# Side-chain swaps in a nanobody against a four-helix bundle protein

The target is a four-helix bundle protein from the bacterial candidate phyla, possibly one domain of a longer chain: MQFLNGFRKLIVWQEAHKLTVQIYKETAGFPKTELYGITNQLRRASSSIGAQIAEGSRMKTAAHRSVYYERAYASAAEVDNFLQLSLDLKYFRHENYENVLSAVNRVSYLLHQLIESLEK

The starting binder is a nanobody (VHH): QVQLVESGGGSVQPGESLRLSCQASGRLSSFFLMAWYRQAPGKQRELVARILVRGDTHYGDSAWGRFTISRDNTRNTVYLQMTSLNVEDTAVYYCNGQKLDEANPSETLTYWGRGTQVTVSS

The two are predicted to dock like this:
Amino acid sequence: MQFLNGFRKLIVWQEAHKLTVQIYKETAGFPKTELYGITNQLRRASSSIGAQIAEGSRMKTAAHRSVYYERAYASAAEVDNFLQLSLDLKYFRHENYENVLSAVNRVSYLLHQLIESLEK
Amino acid sequence: QVQLVESGGGSVQPGESLRLSCQASGRLSSFFLMAWYRQAPGKQRELVARILVRGDTHYGDSAWGRFTISRDNTRNTVYLQMTSLNVEDTAVYYCNGQKLDEANPSETLTYWGRGTQVTVSS
């Protein structure tokens, strides 16, 4: 059993990391002309979620932590945006799009819960 | 037991408005996503609108610009305000809610209401 510490204990970080891995897998089949376009944008936006959570977890005050967690929440919205674009350009099968979007929505909810916990 | 109960369906003429309601038996905030779907005769069920816990929304193609989804956590109710209705909007409208599986947060528990009929005819 692996000992989790710091941000790795957070369920939202774990789910965000899984989402990022999934996005790397899904975008591997995108046209190579998109490598520095939508592929890059999806990979950057999704990996930013986990990165912002990790950074926020090192902050000393609830107010500072909240700033980073809100940035993570915003990055989830960027993923949603580029997923929609990817679907409309027919780079995603609809079934695969819905699965990834569901993961984005779960991560967004977990971030909401984490941010709310700082207000109490 | 989780229950979603729709209301507000009925018969209207083209161009009119209608507001659907979906009452949740528990706390609405426990659903990470609430949605309206519809199914017209002979067609597959399609997404009308989704709303997340913070109010972020997503609309299906048929609803864009005419329908508005909203939520009221104090009344545990999700609304679908429909305007400029036309005959193609005739369908059974279903409330849908999604929760995390507490035992496995990578999985989703999905709940459906029984539906409410909307009929648009001249």
């Amino acid at each position: 059993m692996q000992f989790l510490n710091g941000f790795r204990k957070l369920i939202v970080w774990q789910e965000a990391h899984k989402l990022t891995v999934q996005i790397y897998k899904e975008t591997a089949g995108f046209p190579k002309t998109e490598l520095y376009g939508i592929t890059n944008q999806l990979r950057r936006a999704s990996s930013s979620i986990g990165a912002q959570i990790a950074e926020g977890s090192r902050m000393k005050t609830a107010a500072h932590r909240s700033v980073y967690y809100e940035r993570a929440y915003a990055s989830a919205a960027e993923v949603d945006n580029f997923l929609q674009l990817s679907l409309d350009l027919k780079y995603f099968r609809h079934e695969n799009y819905e699965n990834v979007l569901s993961a984005v929505n779960r991560v967004s909810y977990l971030l909401h819960q984490l941010i709310e916990s700082l207000e109490k | 037991q989780v229950q979603l109960v729709e209301s507000g369906g009925g018969s209207v003429q083209p161009g009119e408005s209608l507001r659907l309601s979906c009452q949740a038996s528990g706390r609405l905030s426990s659903f990470f996503l609430m949605a309206w779907y519809r199914q017209a005769p002979g067609k597959q069920r399609e997404l009308v609108a989704r709303i997340l816990v913070r109010g972020d929304t997503h609309y299906g193609d048929s609803a864009w610009g005419r329908f508005t989804i909203s939520r009221d956590n104090t009344r545990n109710t999700v609304y679908l305000q429909m305007t400029s209705l036309n005959v193609e909007d005739t369908a059974v409208y279903y409330c849908n809610g999604q929760k995390l599986d507490e035992a496995n947060p990578s999985e989703t528990l999905t709940y459906w209401g029984r539906g409410t009929q909307v009929t648009v005819s001249s």

Residues are numbered sequentially along each chain, not by an antibody scheme. Every structure and every change in binding described here is computed by a model, not measured.

The site lies on the target's helices, and all three binding loops of the nanobody reach it. From CDR1, Ser29 and Phe32 meet a stretch of helix bearing the target's Asn105, Arg106 and Tyr109. From CDR2, Leu52, Val53 and Arg54 cover a patch running from the target's Asn105 to His112 and across to Glu70 and Tyr73. The binder's Arg50, Asp56 and His58 add polar contacts with the target's Glu98, Tyr73 and Gln84, respectively. CDR3 gathers around the target's Arg106 and extends to Ile11, Glu15 and Lys18.

Each step makes one swap in the current lead, the best design so far, and is compared with it.

## Step 1: S29F

The first swap puts phenylalanine in place of Ser29, a CDR1 residue that forms a backbone hydrogen bond with the target's Tyr109. Predicted affinity falls sharply, and the model cannot place the nanobody with confidence. A backbone bond does not in itself require serine, so the bulky ring may be disturbing the loop shape that allows the bond.

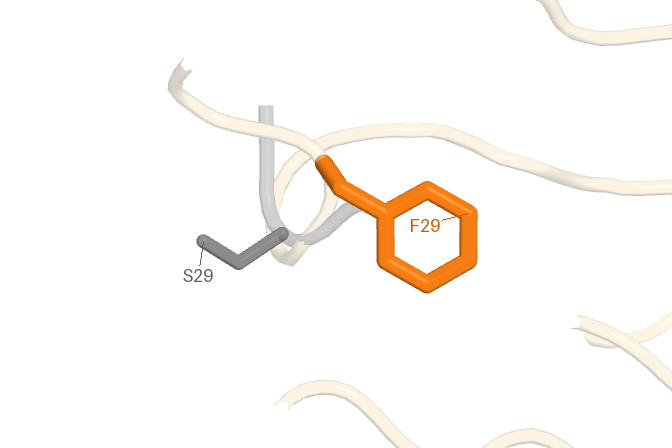
S29F is laid onto the earlier design's pose, with the old side chain gray and the new one orange; target residues, blue in these close-ups, are too distant to appear here. Only one of the repeated predictions is pictured each time, with dashes for its possible hydrogen bonds; the description keeps to bonds found in a majority of the models.

## Step 2: F31L

Phe31 in CDR1, which only grazes the target's Tyr109, becomes leucine. The variant comes out behind in the prediction. Leu31 has no steady contact with the target, and the binder's Arg54 loses its hydrogen bond to the target's His112. The phenyl ring may help position the binding loops even though it touches so little of the target.

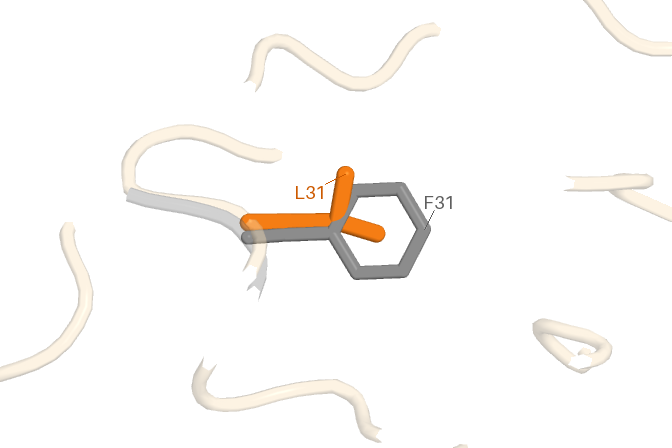
F31L is shown with no target residue near enough to be drawn.

## Step 3: V53S

Val53 in CDR2 rests against the target's Tyr109 and His112, and this step changes it to serine. Computed binding goes down. Ser53 still meets Tyr109 but no longer reaches His112, which also loses its hydrogen bond with the binder's Arg54. A new hydrogen bond from the binder's Thr108 to the target's Ser102 does not make up the difference. Valine's branched, nonpolar side chain probably fills the space beside the target's rings better than a small hydroxyl does.

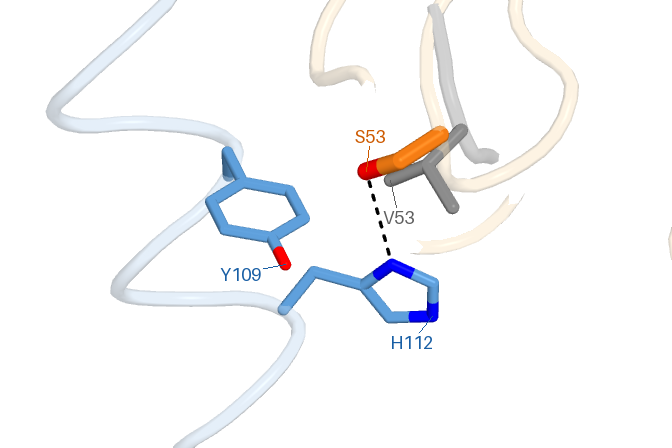
V53S is shown with the target's Tyr109 and His112.

## Step 4: R54V

Arg54 in CDR2 forms a salt bridge with the target's Glu70, lies against Tyr73 and His112, and hydrogen-bonds to His112. With valine in its place, the modelled interaction gets much weaker, and no reliable bound arrangement emerges. A short, uncharged side chain can supply neither arginine's reach nor its polar bonds, which likely explains the loss.

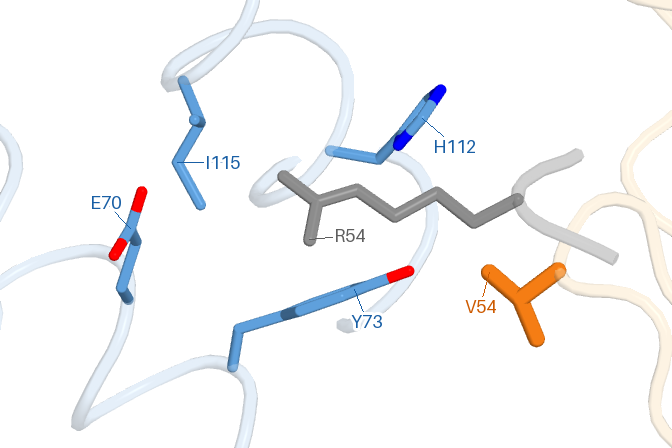
R54V is shown with the target's Glu70, Tyr73, His112 and Ile115.

## Step 5: P105W

Tryptophan replaces Pro105, a CDR3 residue that touches the target's Ile11 and hydrogen-bonds through its backbone to the target's Arg106. Predicted binding is reduced. Trp105 keeps contact with Ile11 and reaches the target's Leu110, but the backbone bond is gone. Proline restricts backbone rotation, and the loop shape it supports may be worth more than extra nonpolar surface.

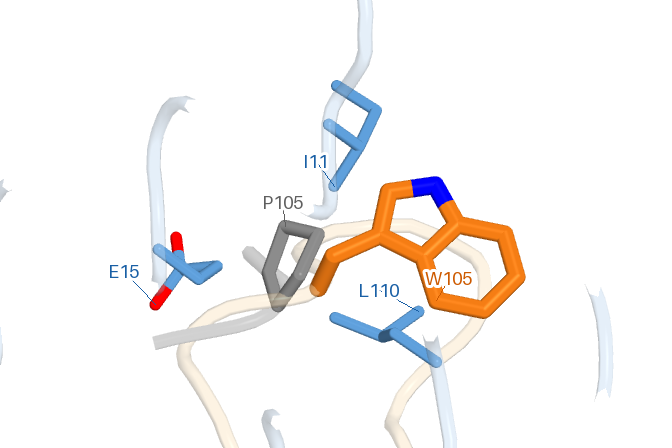
P105W is shown with the target's Ile11, Glu15 and Leu110.

## Step 6: F31H

The binder's Phe31, in light contact with the target's Tyr109, now becomes histidine. This variant comes out far behind in the prediction, with no dependable placement on the target. Neither leucine, nonpolar but ringless, nor histidine, aromatic but polar, stands in for phenylalanine. The loop may need a large nonpolar ring for its own structure, though the target contacts cannot establish that.

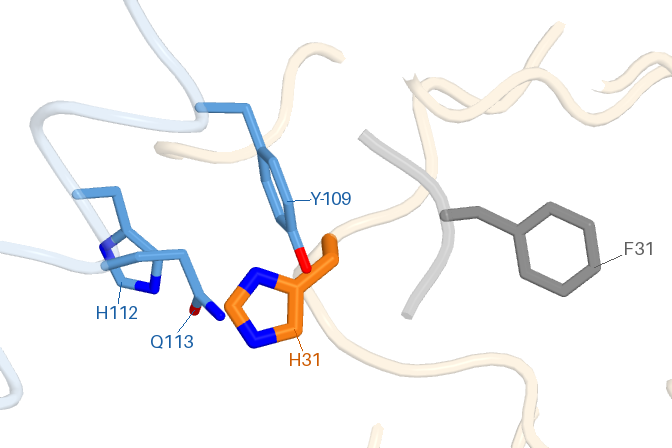
F31H is laid onto the earlier design's pose beside the target's Tyr109, His112 and Gln113.

## Step 7: V53W

This swap puts tryptophan where the binder's Val53 meets the target's Tyr109 and His112. Computed binding goes down steeply. Trp53 keeps those neighbours and adds the target's Tyr73 and Ser108, while new hydrogen bonds join the binder's Arg54 and Gln98 to the target's Tyr73 and Ser102, respectively. However, Arg54 loses its salt bridge to Glu70 and its hold on His112.

The large ring appears to gain its contacts by displacing a more valuable neighbour. Together with V53S, this suggests that valine is about the size that lets Arg54 settle into place.

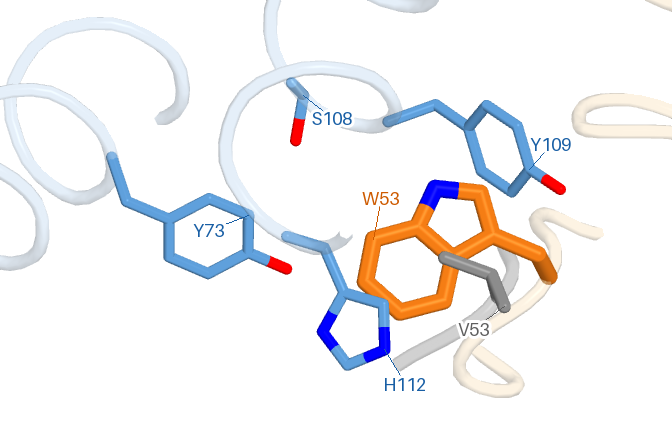
V53W is shown with the target's Tyr73, Ser108, Tyr109 and His112.

## Step 8: L52F

Leu52 in CDR2 sits against the target's Asn105 and is swapped for phenylalanine. Predicted affinity falls a long way, and the model finds no convincing complex. Both residues are hydrophobic, so shape is the likelier cause: a broad, rigid ring may not fit where leucine does.

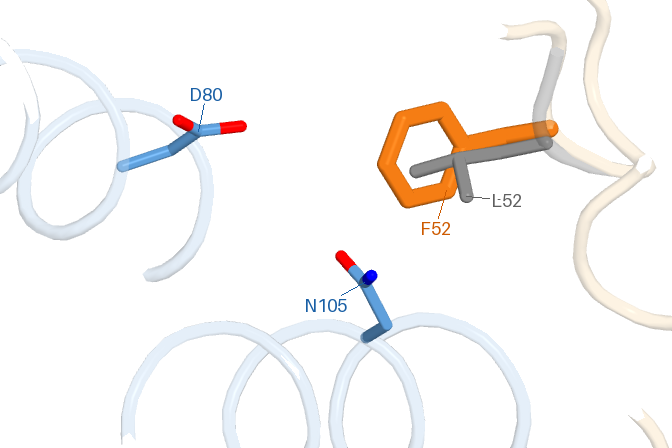
L52F is shown with the target's Asp80 and Asn105.

## Step 9: T108W

Thr108 in CDR3, which hydrogen-bonds to the target's Arg106, becomes tryptophan. The modelled interaction gets weaker. Trp108 leans on the target's Ser102 and Arg106 without making the hydrogen bond. This polar patch seems better served by a small, well-placed hydroxyl than by a large ring.

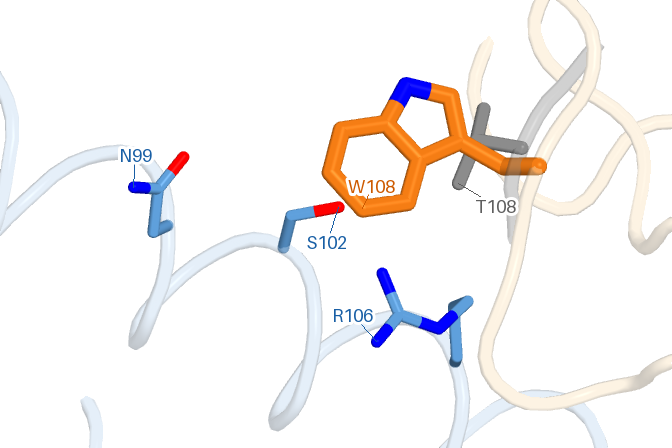
T108W is shown with the target's Asn99, Ser102 and Arg106.

## Step 10: S106K

The binder's Ser106, in CDR3, hydrogen-bonds to the target's Glu15 and Lys18 and, through its backbone, to the target's Arg106. When it becomes lysine, predicted binding is reduced. Those bonds disappear, the new positive charge lies close to Lys18, and the binder's Pro105 comes away from the target's Ile11. Lysine might seem a natural partner for Glu15, but the lost bonds and repulsion from Lys18 probably outweigh any attraction.

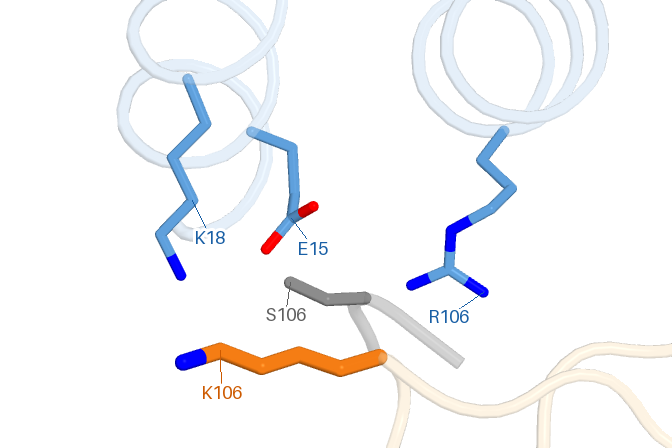
S106K is shown with the target's Glu15, Lys18 and Arg106.

## Step 11: R54I

Isoleucine replaces the binder's Arg54, the partner of the target's Glu70, Tyr73 and His112. Computed binding drops greatly, and the nanobody's position becomes uncertain. Isoleucine offers more nonpolar surface than valine, yet the result is similar, suggesting that this position depends on arginine's length and charged tip.

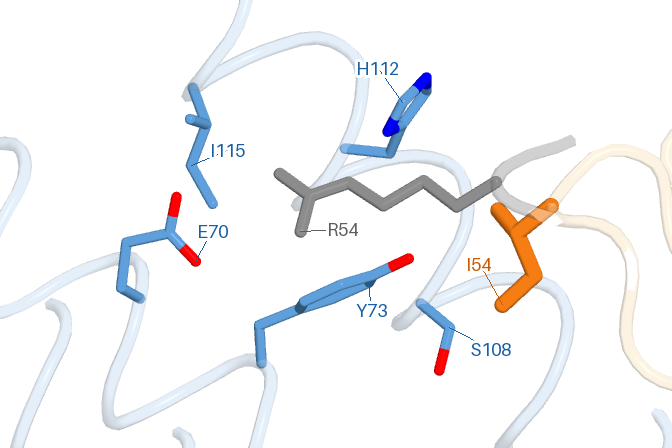
R54I is shown with the target's Glu70, Tyr73, Ser108, His112 and Ile115.

## Step 12: L100V

The current lead is still the starting design, where Leu100 in CDR3 nestles against the target's Arg106, Tyr109 and Leu110. This step shortens it to valine. Predicted affinity rises, and the L100V variant becomes the current lead.

Val100 stays against Arg106 and Tyr109 but gives up Leu110, so its contacts alone do not explain the gain. A compact side chain that branches near the backbone may fit more easily or steady the loop.

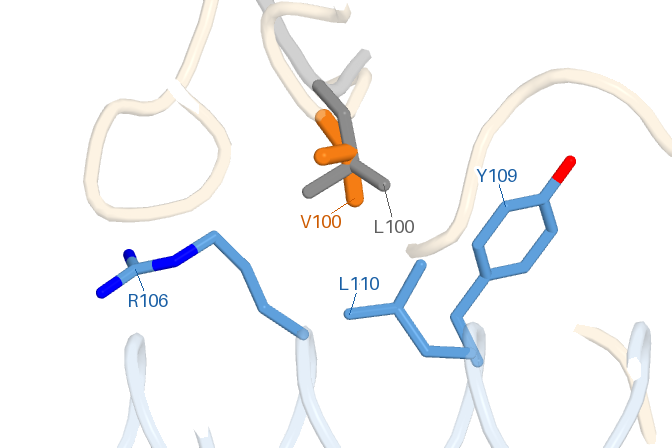
L100V is shown with the target's Arg106, Tyr109 and Leu110.

## Step 13: F31L

With Val100 in place, the binder's Phe31 still just brushes the target's Tyr109, and it is again changed to leucine. The modelled interaction gets weaker, and Leu31 makes no lasting target contact. The same result in two backgrounds supports the idea of a structural role for phenylalanine.

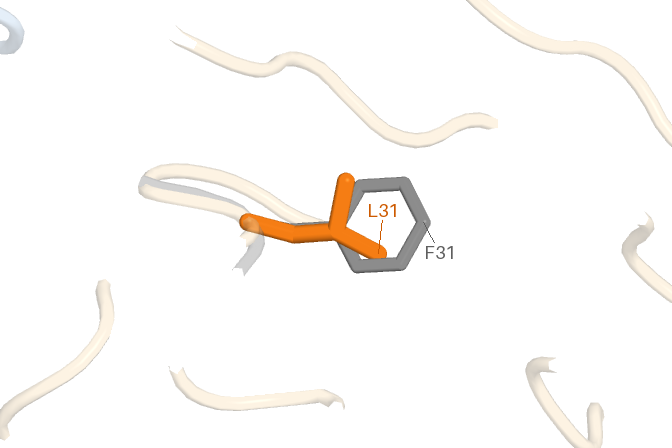
F31L is shown in close-up, with no target residue within drawing range.

## Step 14: T108D

In the current lead, the binder's Thr108 hydrogen-bonds to the target's Ser102 as well as Arg106. Aspartate takes its place, and the variant comes out behind in the prediction. Asp108 keeps the bond to Ser102 and forms a salt bridge with Arg106, so the contacts give no clear reason. Stripping water from a charged group may cost more than the bridge returns. As with T108W, the small neutral threonine is favored.

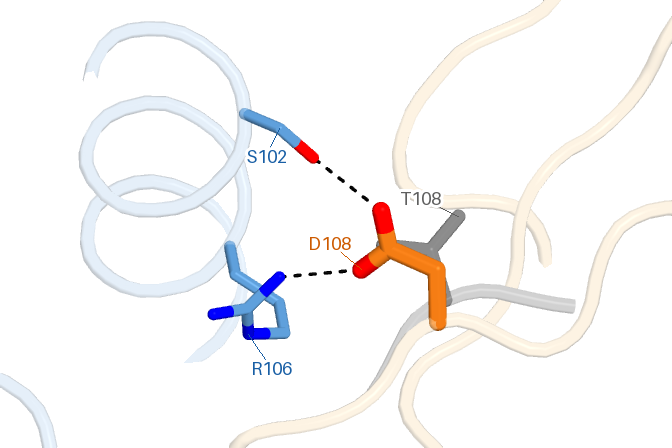
T108D is shown with the target's Ser102 and Arg106.

## Step 15: S106W

The binder's Ser106, hydrogen-bonded to the target's Glu15, Lys18 and Arg106, becomes tryptophan. Predicted binding is greatly reduced, and the model settles on no trustworthy pose. Lysine and tryptophan differ in chemistry but are both much larger than serine, which points to a tight spot suited to a small hydrogen-bonding side chain.

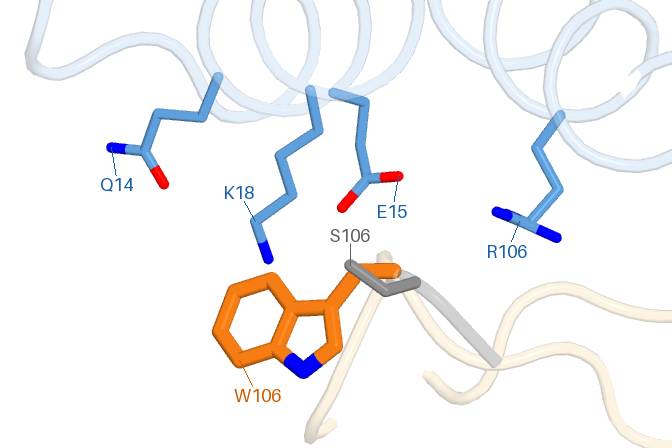
S106W is shown with the target's Gln14, Glu15, Lys18 and Arg106.

## Step 16: H58Q

His58 in CDR2 only skims the target's Gln84 and Tyr97 in the current lead, and here it becomes glutamine. Predicted binding is essentially unchanged, and the swap is not carried forward. Gln58 hydrogen-bonds to both target residues, but such bonds may merely replace ones with water, leaving little net benefit.

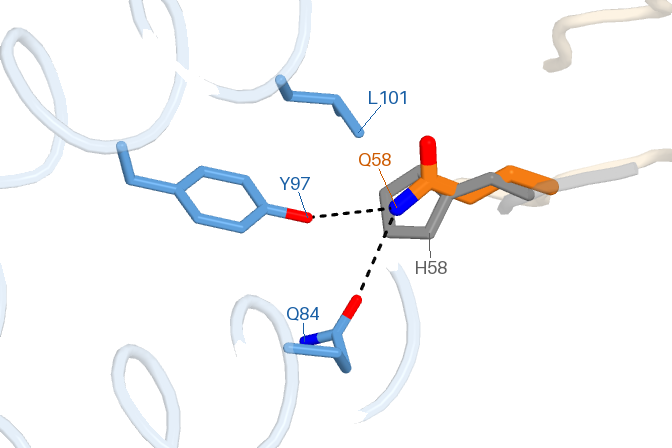
H58Q is shown with the target's Gln84, Tyr97 and Leu101.

## Step 17: F32M

Phe32 in CDR1 lies across the target's Asn105, Arg106 and Tyr109, and this step substitutes methionine. Computed binding goes up, so F32M joins L100V in the current lead.

Met32 touches the same target residues. Nearby, the binder's Leu33 now packs against the target's Asn105, while the binder's Leu52 eases away from it. A flexible nonpolar chain may follow the helix surface better than a rigid ring and allow this small rearrangement.

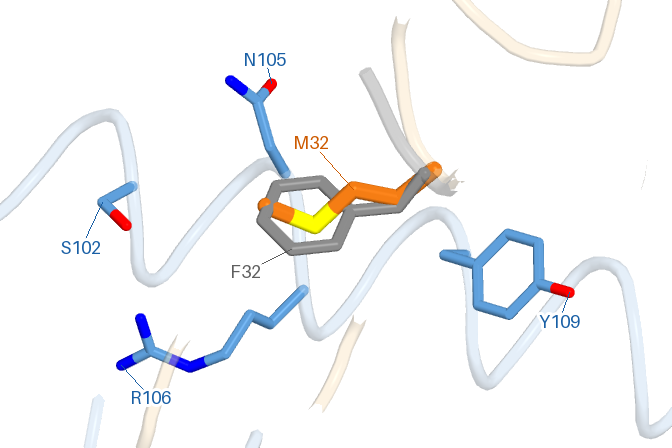
F32M is shown with the target's Ser102, Asn105, Arg106 and Tyr109.

## Step 18: L52G

The binder's Leu52, now in only faint contact with the target's Asn105, is cut back to glycine. Predicted affinity falls, and the current lead keeps its leucine. Gly52 has no consistent contact with the target. Since phenylalanine also fares worse here, a medium-sized side chain may be needed to support CDR2 without crowding it.

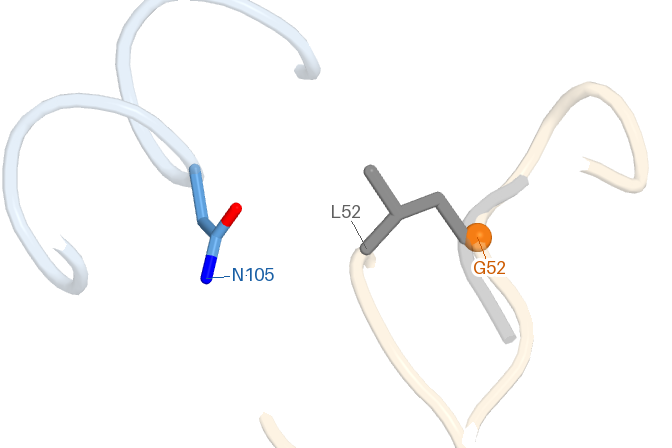
L52G is shown with the target's Asn105.

## The resulting design

The best design carries L100V and F32M. It comes out far ahead of the start in the prediction, and its interface is modelled with confidence.

Its sequence is: QVQLVESGGGSVQPGESLRLSCQASGRLSSFMLMAWYRQAPGKQRELVARILVRGDTHYGDSAWGRFTISRDNTRNTVYLQMTSLNVEDTAVYYCNGQKVDEANPSETLTYWGRGTQVTVSS

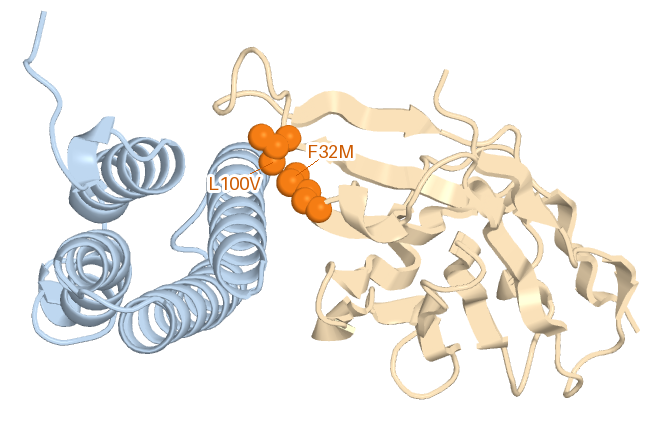
The whole final complex is shown with the target pale blue, the binder pale orange and the side chains changed by F32M and L100V as orange spheres.

## What this target wants from a binder

The predictions favor nonpolar side chains of modest size along the target helix that carries Asn105, Arg106, Tyr109 and His112. On the binder, that means flexible methionine at 32, with Leu33 beside it, and compact valines at 53 and 100.

Around this core, they favor closely matched polar groups. The binder's Arg54 supplies a long, positive side chain for the target's Glu70, Tyr73 and His112. In CDR3, Pro105 and the small hydroxyl-bearing Ser106 and Thr108 engage the target's Arg106, with Ser106 also reaching the target's Glu15 and Lys18. The binder's Ser29, Phe31 and Leu52 are best kept despite their limited contacts, while position 58 accepts histidine or glutamine.

The predictions disfavor bulky rings at binder positions 29, 52, 53, 105, 106 and 108, as well as lysine at 106, aspartate at 108, and smaller side chains at 52, 53 or 54. Extra contact is a poor guide on this surface: the favored swaps refine the nonpolar fit while leaving the polar bonds of Arg54 and CDR3 intact.